Swapping residues in a nanobody that targets a DUF2187 protein

The target is a DUF2187 domain-containing protein from Sporosarcina, numbered from 1 along the chain: MKELIRLAFPRKDRPISDFVASRYVDEVISFNRNQHEVSGTIHKILENSVIVKISEADAEQIGAASNMTVVAHKNYTVE
The binder is a nanobody, numbered the same way, and its starting sequence is: QVQLVESGGGLVQPGRSLRLSCAASGYTVSHFRRAWYRQAPGKQRELVASIRGSGRTDYADSVKGRFTISRDNGKNTVYLQMNSLKPEDTAVYYCNVNRSKYWGQGTQVTVSS

The two are predicted to dock like this:
Amino acid sequence: MKELIRLAFPRKDRPISDFVASRYVDEVISFNRNQHEVSGTIHKILENSVIVKISEADAEQIGAASNMTVVAHKNYTVE
Amino acid sequence: QVQLVESGGGLVQPGRSLRLSCAASGYTVSHFRRAWYRQAPGKQRELVASIRGSGRTDYADSVKGRFTISRDNGKNTVYLQMNSLKPEDTAVYYCNVNRSKYWGQGTQVTVSS
């Protein structure tokens, strides 16, 4: 019964992946933005993304409005 | 836990090629930094090449133009193609995932006449 319930995920209620479940605040990650590879630390973990803290210099380089930016889970590398 | 198994090492003559493979099991590693390091007797372990999830690669100056890191994420595997091998490339080559956290046992590469 519970496996049949999991197979019917009409709103993506499936379990959080092991990858996402293993992420933690202050973990170092990198991502590519505007042809620059940028490193930062995870500030907050969301369902589909992380909020990443980057240096003020890197924010300027990639044209970000602040030193906090959102990166989808599929778009960063765990360093 | 991640288990890493290197293969493809051996004894070759200078100027020849080898291809190393590192298969990961226990966890999908496509979104982790993956790298090859090497250590020759009496020397410190040094980075040879790395690849990130974006596909970005980096190489030690001593191997640029001769070595190529690549991946097959469907097989959870990273490769090192080593062309134009020199005696100075003789070392144990190690696969690494997640900056110093997960290491293979190493595979010996010997380049000698």
């Amino acid at each position: 019964m519970k496996e049949l319930i999991r197979l019917a995920f009409p709103r993506k209620d499936r379990p959080i992946s092991d990858f996402v479940a293993s992420r933690y605040v202050d973990e170092v990650i990198s991502f590519n933005r505007n042809q620059h590879e940028v490193s930062g630390t995870i500030h907050k973990i969301l369902e589909n993304s992380v909020i990443v803290k980057i240096s003020e210099a890197d924010a300027e380089q990639i044209g970000a409005a602040s030193n906090m930016t959102v990166v989808a889970h599929k778009n960063y590398t765990v360093e | 836990q991640v288990q890493l198994v290197e293969s493809g090492g051996g004894l070759v003559q200078p100027g020849r090629s080898l291809r190393l493979s590192c298969a990961a099991s226990g966890y999908t590693v496509s979104h982790f930094r993956r790298a090859w390091y090497r250590q020759a007797p009496g020397k410190q372990r040094e980075l040879v090449a790395s690849i990130r999830g974006s596909g970005r690669t980096d190489y030690a100056d001593s191997v640029k133009g001769r070595f190529t890191i690549s991946r097959d994420n469907g097989k959870n595997t990273v490769y090192l193609q080593m062309n134009s091998l020199k005696p100075e490339d003789t070392a144990v080559y190690y696969c690494n995932v997640n900056r110093s956290k997960y290491w293979g046992q190493g595979t010996q590469v010997t380049v000698s006449s």
Every structure and every outcome in this talk comes out of a structure prediction model, and none has been tested at the bench.

The first mutant carries R56P in CDR2 and R99I in CDR3. The predicted effect is strongly negative, so the starting design stays the current lead. In that lead, R56 packs on the target's E37, while R99 forms a salt bridge with E79 and a backbone-to-backbone hydrogen bond with it. The mutant has no reliable modelled pose, so there are no new contacts to read. One likely factor is that isoleucine has no charge to offer E79, though the pair can't be separated.

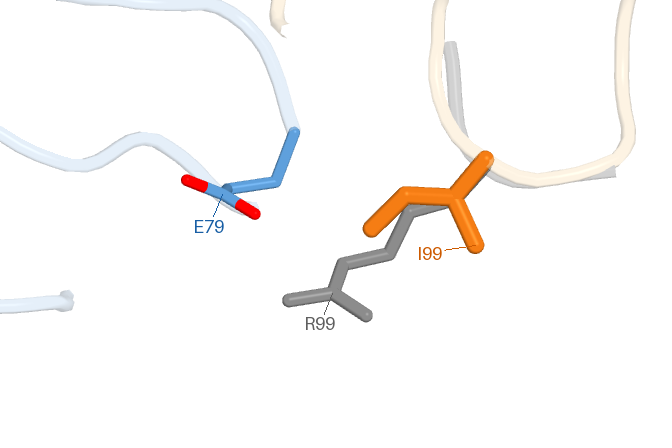
Close-up of R99I near target residue E79, with the old side chain in gray, the new one in orange and the target in blue. These views use one predicted model apiece and draw its polar contacts as dashes; the discussion ignores those that don't recur across predictions.

Next come F32P in CDR1 and S54N in CDR2. This mutant is a far poorer predicted binder, and the lead stands. F32 packs on the target's F19 and V78, while S54 makes only slight contact with E37 and T77. Again the model settles on no dependable pose. Proline lacks the aromatic ring that F32 lays against F19, which may be part of the trouble.

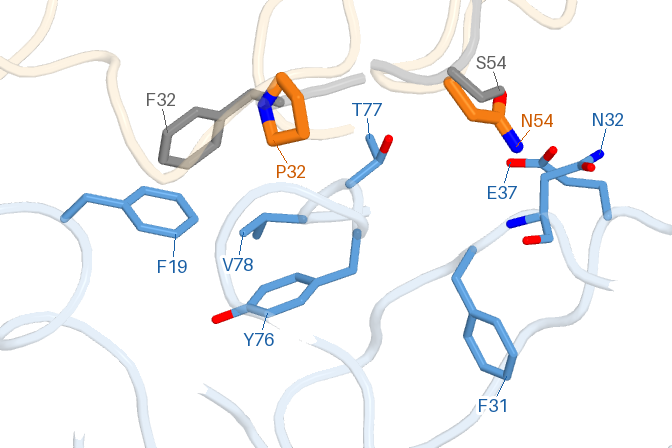
Close-up of F32P and S54N, with target residues F19, E37, T77 and V78 among those drawn.

Now we try R52L in CDR2 with N98I in CDR3. In silico, the mutant underperforms the current lead by a wide margin and is dropped. R52 packs on the target's E37 and T77 and forms a salt bridge with E79; N98 only grazes V78 and E79. The new pose is too uncertain to interpret. Leucine can't form a salt bridge, so losing that link to E79 is a plausible cause.

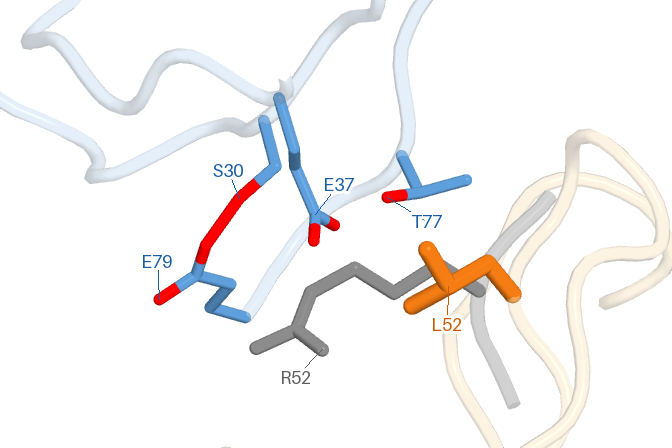
Close-up of R52L, with target residues S30, E37, T77 and E79.

The next mutant pairs F32Y in CDR1 with R56Y in CDR2. It is a far better predicted binder, and it becomes the current lead. Y32 still packs on the target's F19 and V78, and it adds a hydrogen bond to R23. Y56 packs on E37, just as R56 did. Tyrosine keeps phenylalanine's ring and adds a hydroxyl, which probably helps at 32, but the two swaps arrive together and the credit is shared.

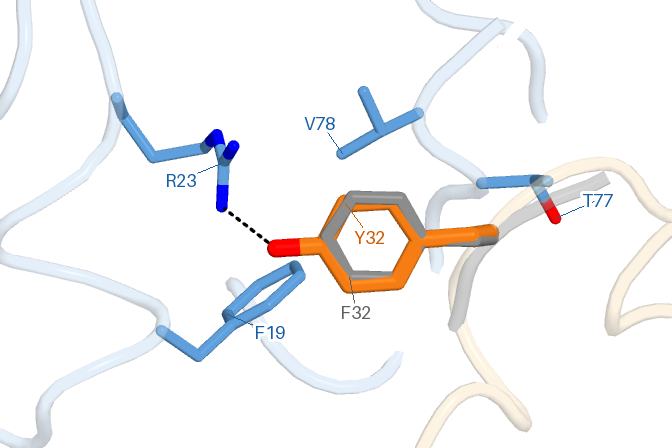
Close-up of F32Y, with target residues F19, R23, T77 and V78.

On top of that come H31N in CDR1 and G53L in CDR2. The modelled interaction gets stronger, and this mutant takes over as the lead. N31 keeps H31's packing on F19 and its backbone pairing with V78. It gives up the contact with K74, and its side chain gains a hydrogen bond to the backbone of Y76. L53 keeps G53's backbone hydrogen bond to T77 and now also packs on N75. Glycine has no side chain to pack with, so leucine's added surface may contribute.

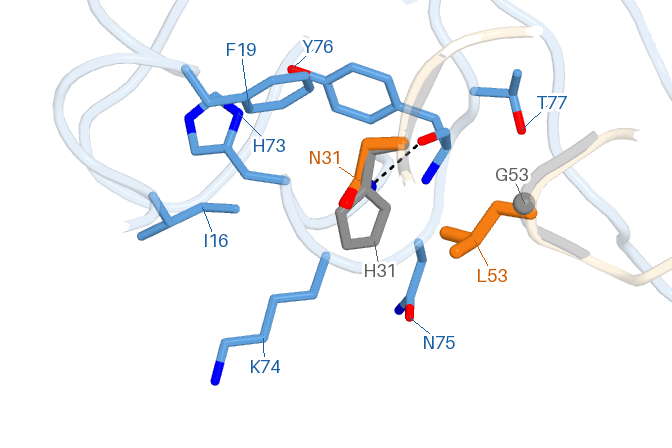
Close-up of H31N and G53L, with target residues F19, K74, N75, Y76 and T77 among those drawn.

Then Y27L in CDR1 goes in with N98R in CDR3. This one outperforms the lead in silico and replaces it. Position 27 has no steady target contact before or after the swap. At 98, the light touch of asparagine on V78 and E79 becomes real packing, and R98 adds a salt bridge with the target's E27. It also sits near R23, which has the same charge. The new pairing with E27 may outweigh that repulsion, although Y27L has not been tested alone.

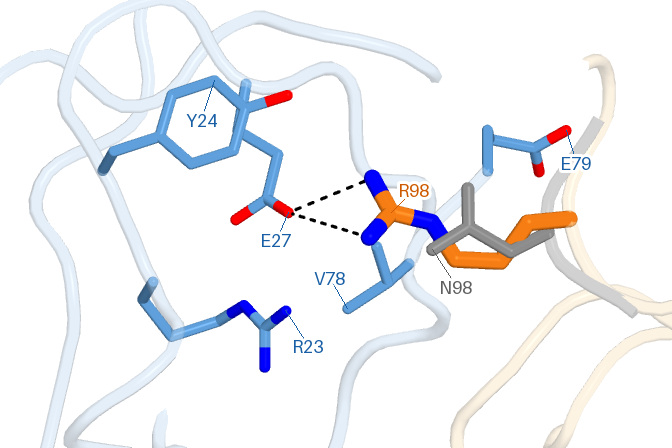
Close-up of N98R, with target residues R23, Y24, E27, V78 and E79.

Here are two CDR2 swaps, R52G and S54E. The predicted effect is strongly negative, and the lead is kept. R52 loses its salt bridge with E79, and G52 only brushes T77. S54 had a hydrogen bond to E37; E54 loses it and lightly touches N32 instead. The binder's R33 picks up new contacts with S30, E37 and T77, yet they don't rescue the design. Placing a negative glutamate near the target's negative E37 is probably unfavorable.

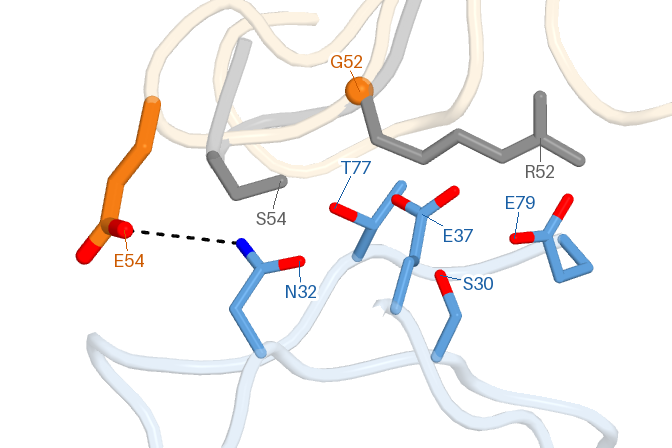
Close-up of R52G and S54E, with target residues S30, N32, E37, T77 and E79.

Consider two tyrosines, L53Y in CDR2 and R98Y in CDR3. The mutant is a much poorer predicted binder, and nothing is carried forward. The lead has L53 packing on N75 and R98 bridging to E27. With both replaced, the model no longer gives a trustworthy pose. Tyrosine is bulkier than leucine and may fit less easily at 53, but this pair can't show which swap does the damage.

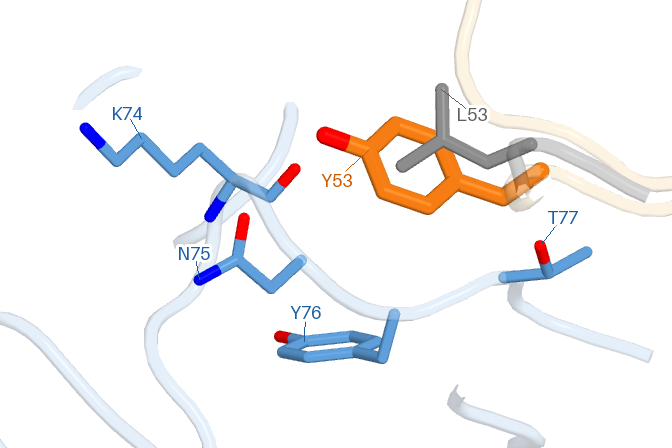
Close-up of L53Y, with target residues K74, N75, Y76 and T77.

R33P in CDR1 comes next, alongside L53I in CDR2. In silico, it falls far behind the current lead, which stays. R33 has a backbone pairing with V78, plus packing and a salt bridge with E79. No confident placement survives the change. Proline has no backbone N-H to give to a hydrogen bond and no charge for E79, so R33P is a reasonable suspect.

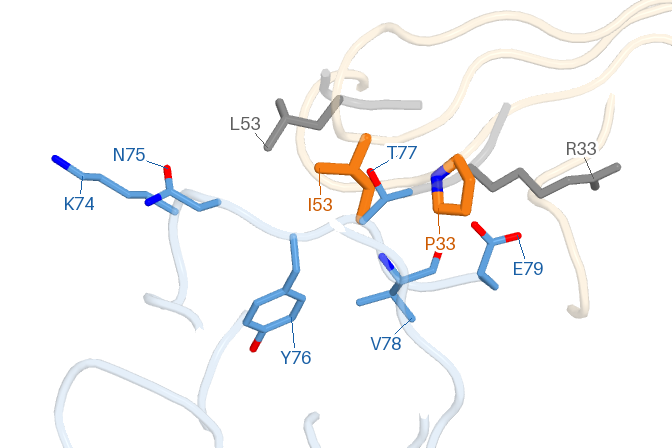
Close-up of L53I and R33P, with target residues K74, N75, Y76, T77, V78 and E79.

Now Y32M in CDR1 meets R99K in CDR3. The predicted effect is negative, though less severe than in many of the other losing pairs, and the lead remains. K99 keeps the salt bridge and the backbone pairing with E79. M32 loses the packing on F19 and the hydrogen bond to R23, leaving only faint contact with T77 and V78. Methionine has neither ring nor hydroxyl, which fits the weaker result.

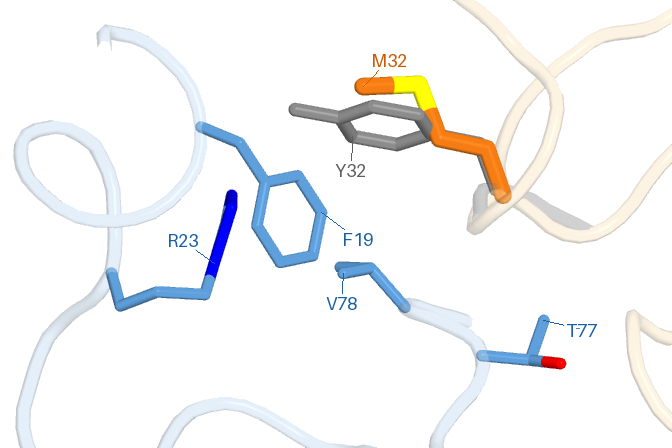
Close-up of Y32M, with target residues F19, R23, T77 and V78.

Two neighbors in CDR3 change together: R98S and R99H. The predicted effect is close to neutral, so the current lead is not replaced. That is surprising from the contacts. S98 loses the salt bridge with E27, H99 keeps its backbone pairing with E79 but not the salt bridge, and Y32 loses its hydrogen bond to R23. Removing R98 also removes a like charge near R23, which may offset some of the loss.

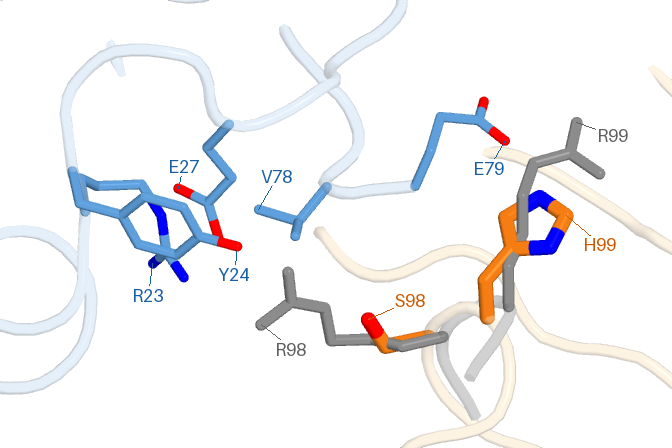
Close-up of R98S and R99H, with target residues R23, Y24, E27, V78 and E79.

This mutant replaces two arginines, with R33Y in CDR1 and R52N in CDR2. It is a far poorer predicted binder and goes no further. Both arginines form salt bridges with the target's E79 in the lead. The mutant's pose is not reliable enough to compare. Neither tyrosine nor asparagine carries a positive charge, so E79 probably loses much of its pairing.

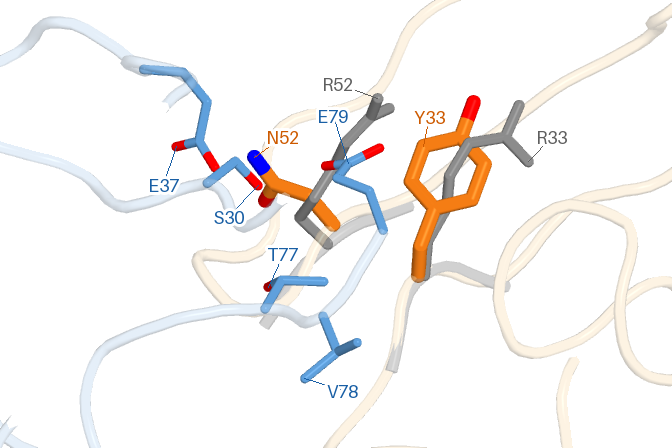
Close-up of R33Y and R52N, with target residues S30, E37, T77, V78 and E79.

Next, Y56W in CDR2 and R99Y in CDR3. The modelled interaction gets much weaker, and the lead holds. W56 trades packing on E37 for a light touch on N32. Y99 loses both its backbone pairing and its salt bridge with E79, and makes only scattered, slight contacts. Y32's hydrogen bond to R23 disappears too. The missing charge at 99 is a likely contributor.

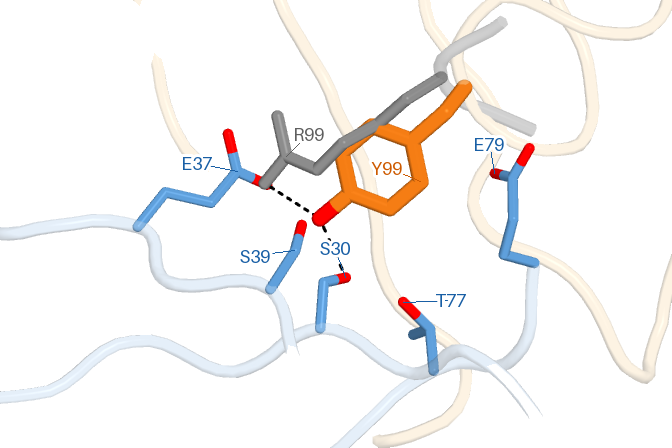
Close-up of R99Y, with target residues S30, E37, S39, T77 and E79.

L53V in CDR2 is now combined with R99H in CDR3. In silico, this underperforms badly, and the lead is unchanged. The model finds no dependable pose. We have already seen R99H in a mutant that roughly matched the lead, so L53V draws some suspicion here. Valine is shorter than leucine and may reach N75 less well, but the partner swaps differ, so this is only a hint.

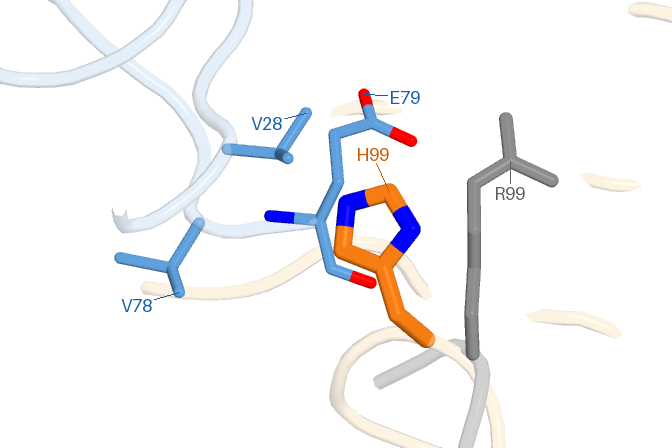
Close-up of R99H, with target residues V28, V78 and E79.

Back in CDR3, the swaps are R98K and R99L. The predicted effect is strongly negative, and both are discarded. R98K keeps the positive charge that faces E27, whereas R99L removes the one that faces E79. There is no confident pose to show what happens to either contact. The lost charge at 99 is the simpler explanation, but it remains unproven.

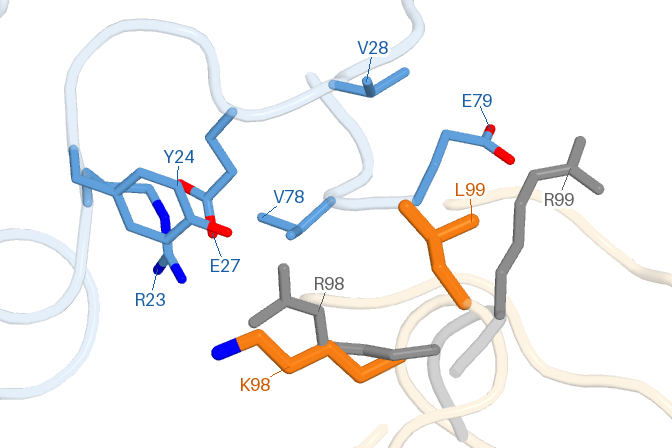
Close-up of R98K and R99L, with target residues R23, Y24, E27, V28, V78 and E79.

R33L in CDR1 now joins L53V in CDR2. The mutant is a far poorer predicted binder than the lead, which stays in place. R33's salt bridge with E79 and L53's packing on N75 are both put at risk, and the resulting pose can't be trusted. Leucine at 33 offers grease where E79 favors a positive charge, a plausible reason for part of the drop.

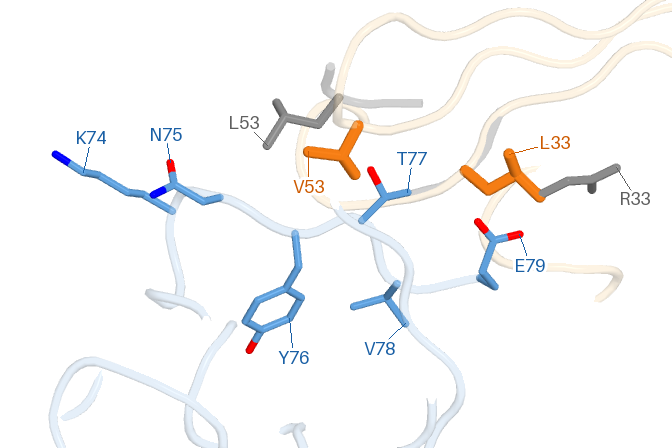
Close-up of L53V and R33L, with target residues K74, N75, Y76, T77, V78 and E79.

The two lead tyrosines are tested together, with Y32H in CDR1 and Y56F in CDR2. The prediction turns sharply worse, so both tyrosines stay. In the lead, Y32 packs on F19 and V78 and hydrogen-bonds to R23, while Y56 packs on E37. The mutant yields no usable pose. Histidine's ring is smaller than tyrosine's, so it may cover F19 less well.

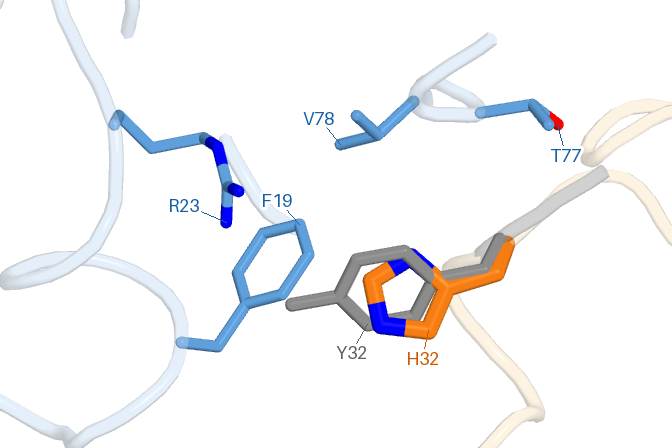
Close-up of Y32H, with target residues F19, R23, T77 and V78.

N31Y in CDR1 and R98W in CDR3 bring in two large aromatics. They make a much poorer predicted binder, and the lead is retained. N31's side chain hydrogen-bonds to the backbone of H73 and Y76, and R98 pairs with E27. Once more the pose is too uncertain to read. Tyrosine is much larger than asparagine and may crowd the spot beside F19.

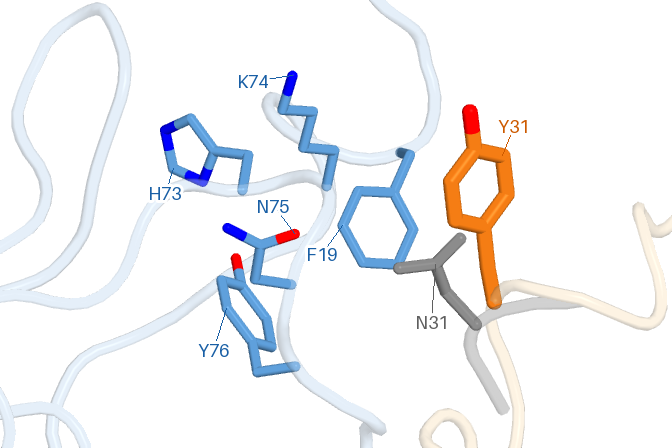
Close-up of N31Y, with target residues F19, H73, K74, N75 and Y76.

R33K in CDR1 is paired with S54G in CDR2. The predicted effect is strongly negative, and the lead survives. K33 keeps every contact R33 had: the backbone pairing with V78, and the packing and salt bridge with E79. G54, however, loses the hydrogen bond to E37, and Y56 shifts its packing from E37 to N32. Glycine has no side chain to hold E37, which may matter, but the contacts don't fully explain so large a drop.

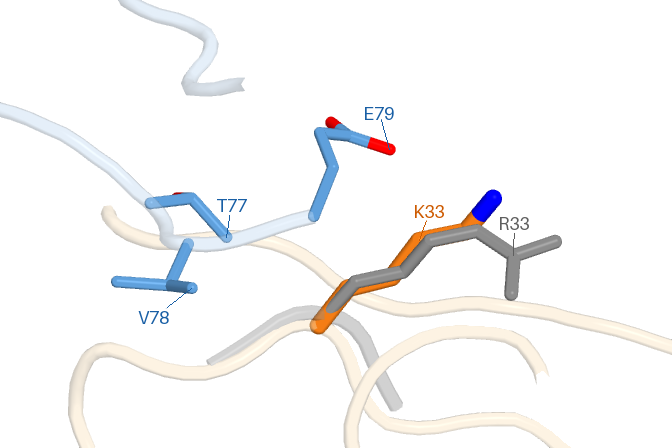
Close-up of R33K, with target residues T77, V78 and E79.

So the overall best is the mutant that brought in Y27L and N98R, on top of F32Y, R56Y, H31N and G53L. It is a far better predicted binder than the starting design, and its modelled interface is confident. Its sequence is: QVQLVESGGGLVQPGRSLRLSCAASGLTVSNYRRAWYRQAPGKQRELVASIRLSGYTDYADSVKGRFTISRDNGKNTVYLQMNSLKPEDTAVYYCNVRRSKYWGQGTQVTVSS

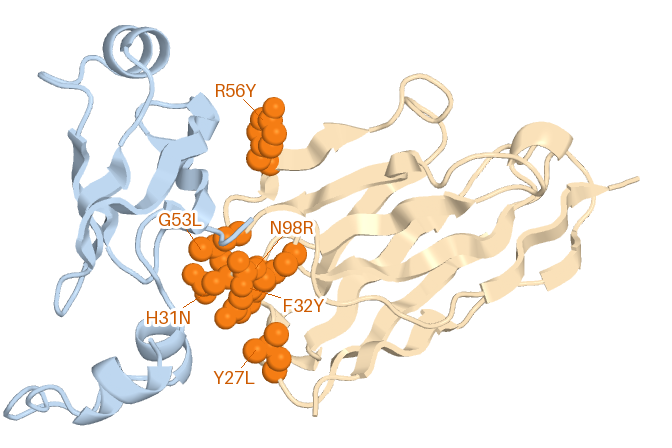
The whole final complex, with the target in pale blue, the binder in pale orange and the side chains that differ from the start as orange spheres.

What does this target want from a binder? The predictions favor positive charge facing E79, supplied by R33, R52 and R99. Every replacement tried at 33 and 52 sits in a strongly losing pair. Even lysine at 33 does, though its contacts hold and its partner may be to blame. At 99, lysine keeps the salt bridge and histidine can be tolerated, while isoleucine, leucine and tyrosine appear only in strongly losing pairs.

Position 32 wants an aromatic ring against F19 and V78, with tyrosine favored over phenylalanine; avoid proline, methionine and histidine. Position 31 suits a small polar side chain such as asparagine, and tyrosine looks too large. At 53, leucine is favored, and valine, isoleucine and tyrosine all appear in losing pairs.

Near E37, keep S54 and Y56; glutamate at 54 looks especially unwise. Arginine at 98 can pair with E27, but serine there did about as well alongside R99H, so that salt bridge may not be essential. Position 27 makes no steady contact in the final model, and its value is unresolved. Because the swaps came in pairs, the predictions favor these choices without proving any one of them alone.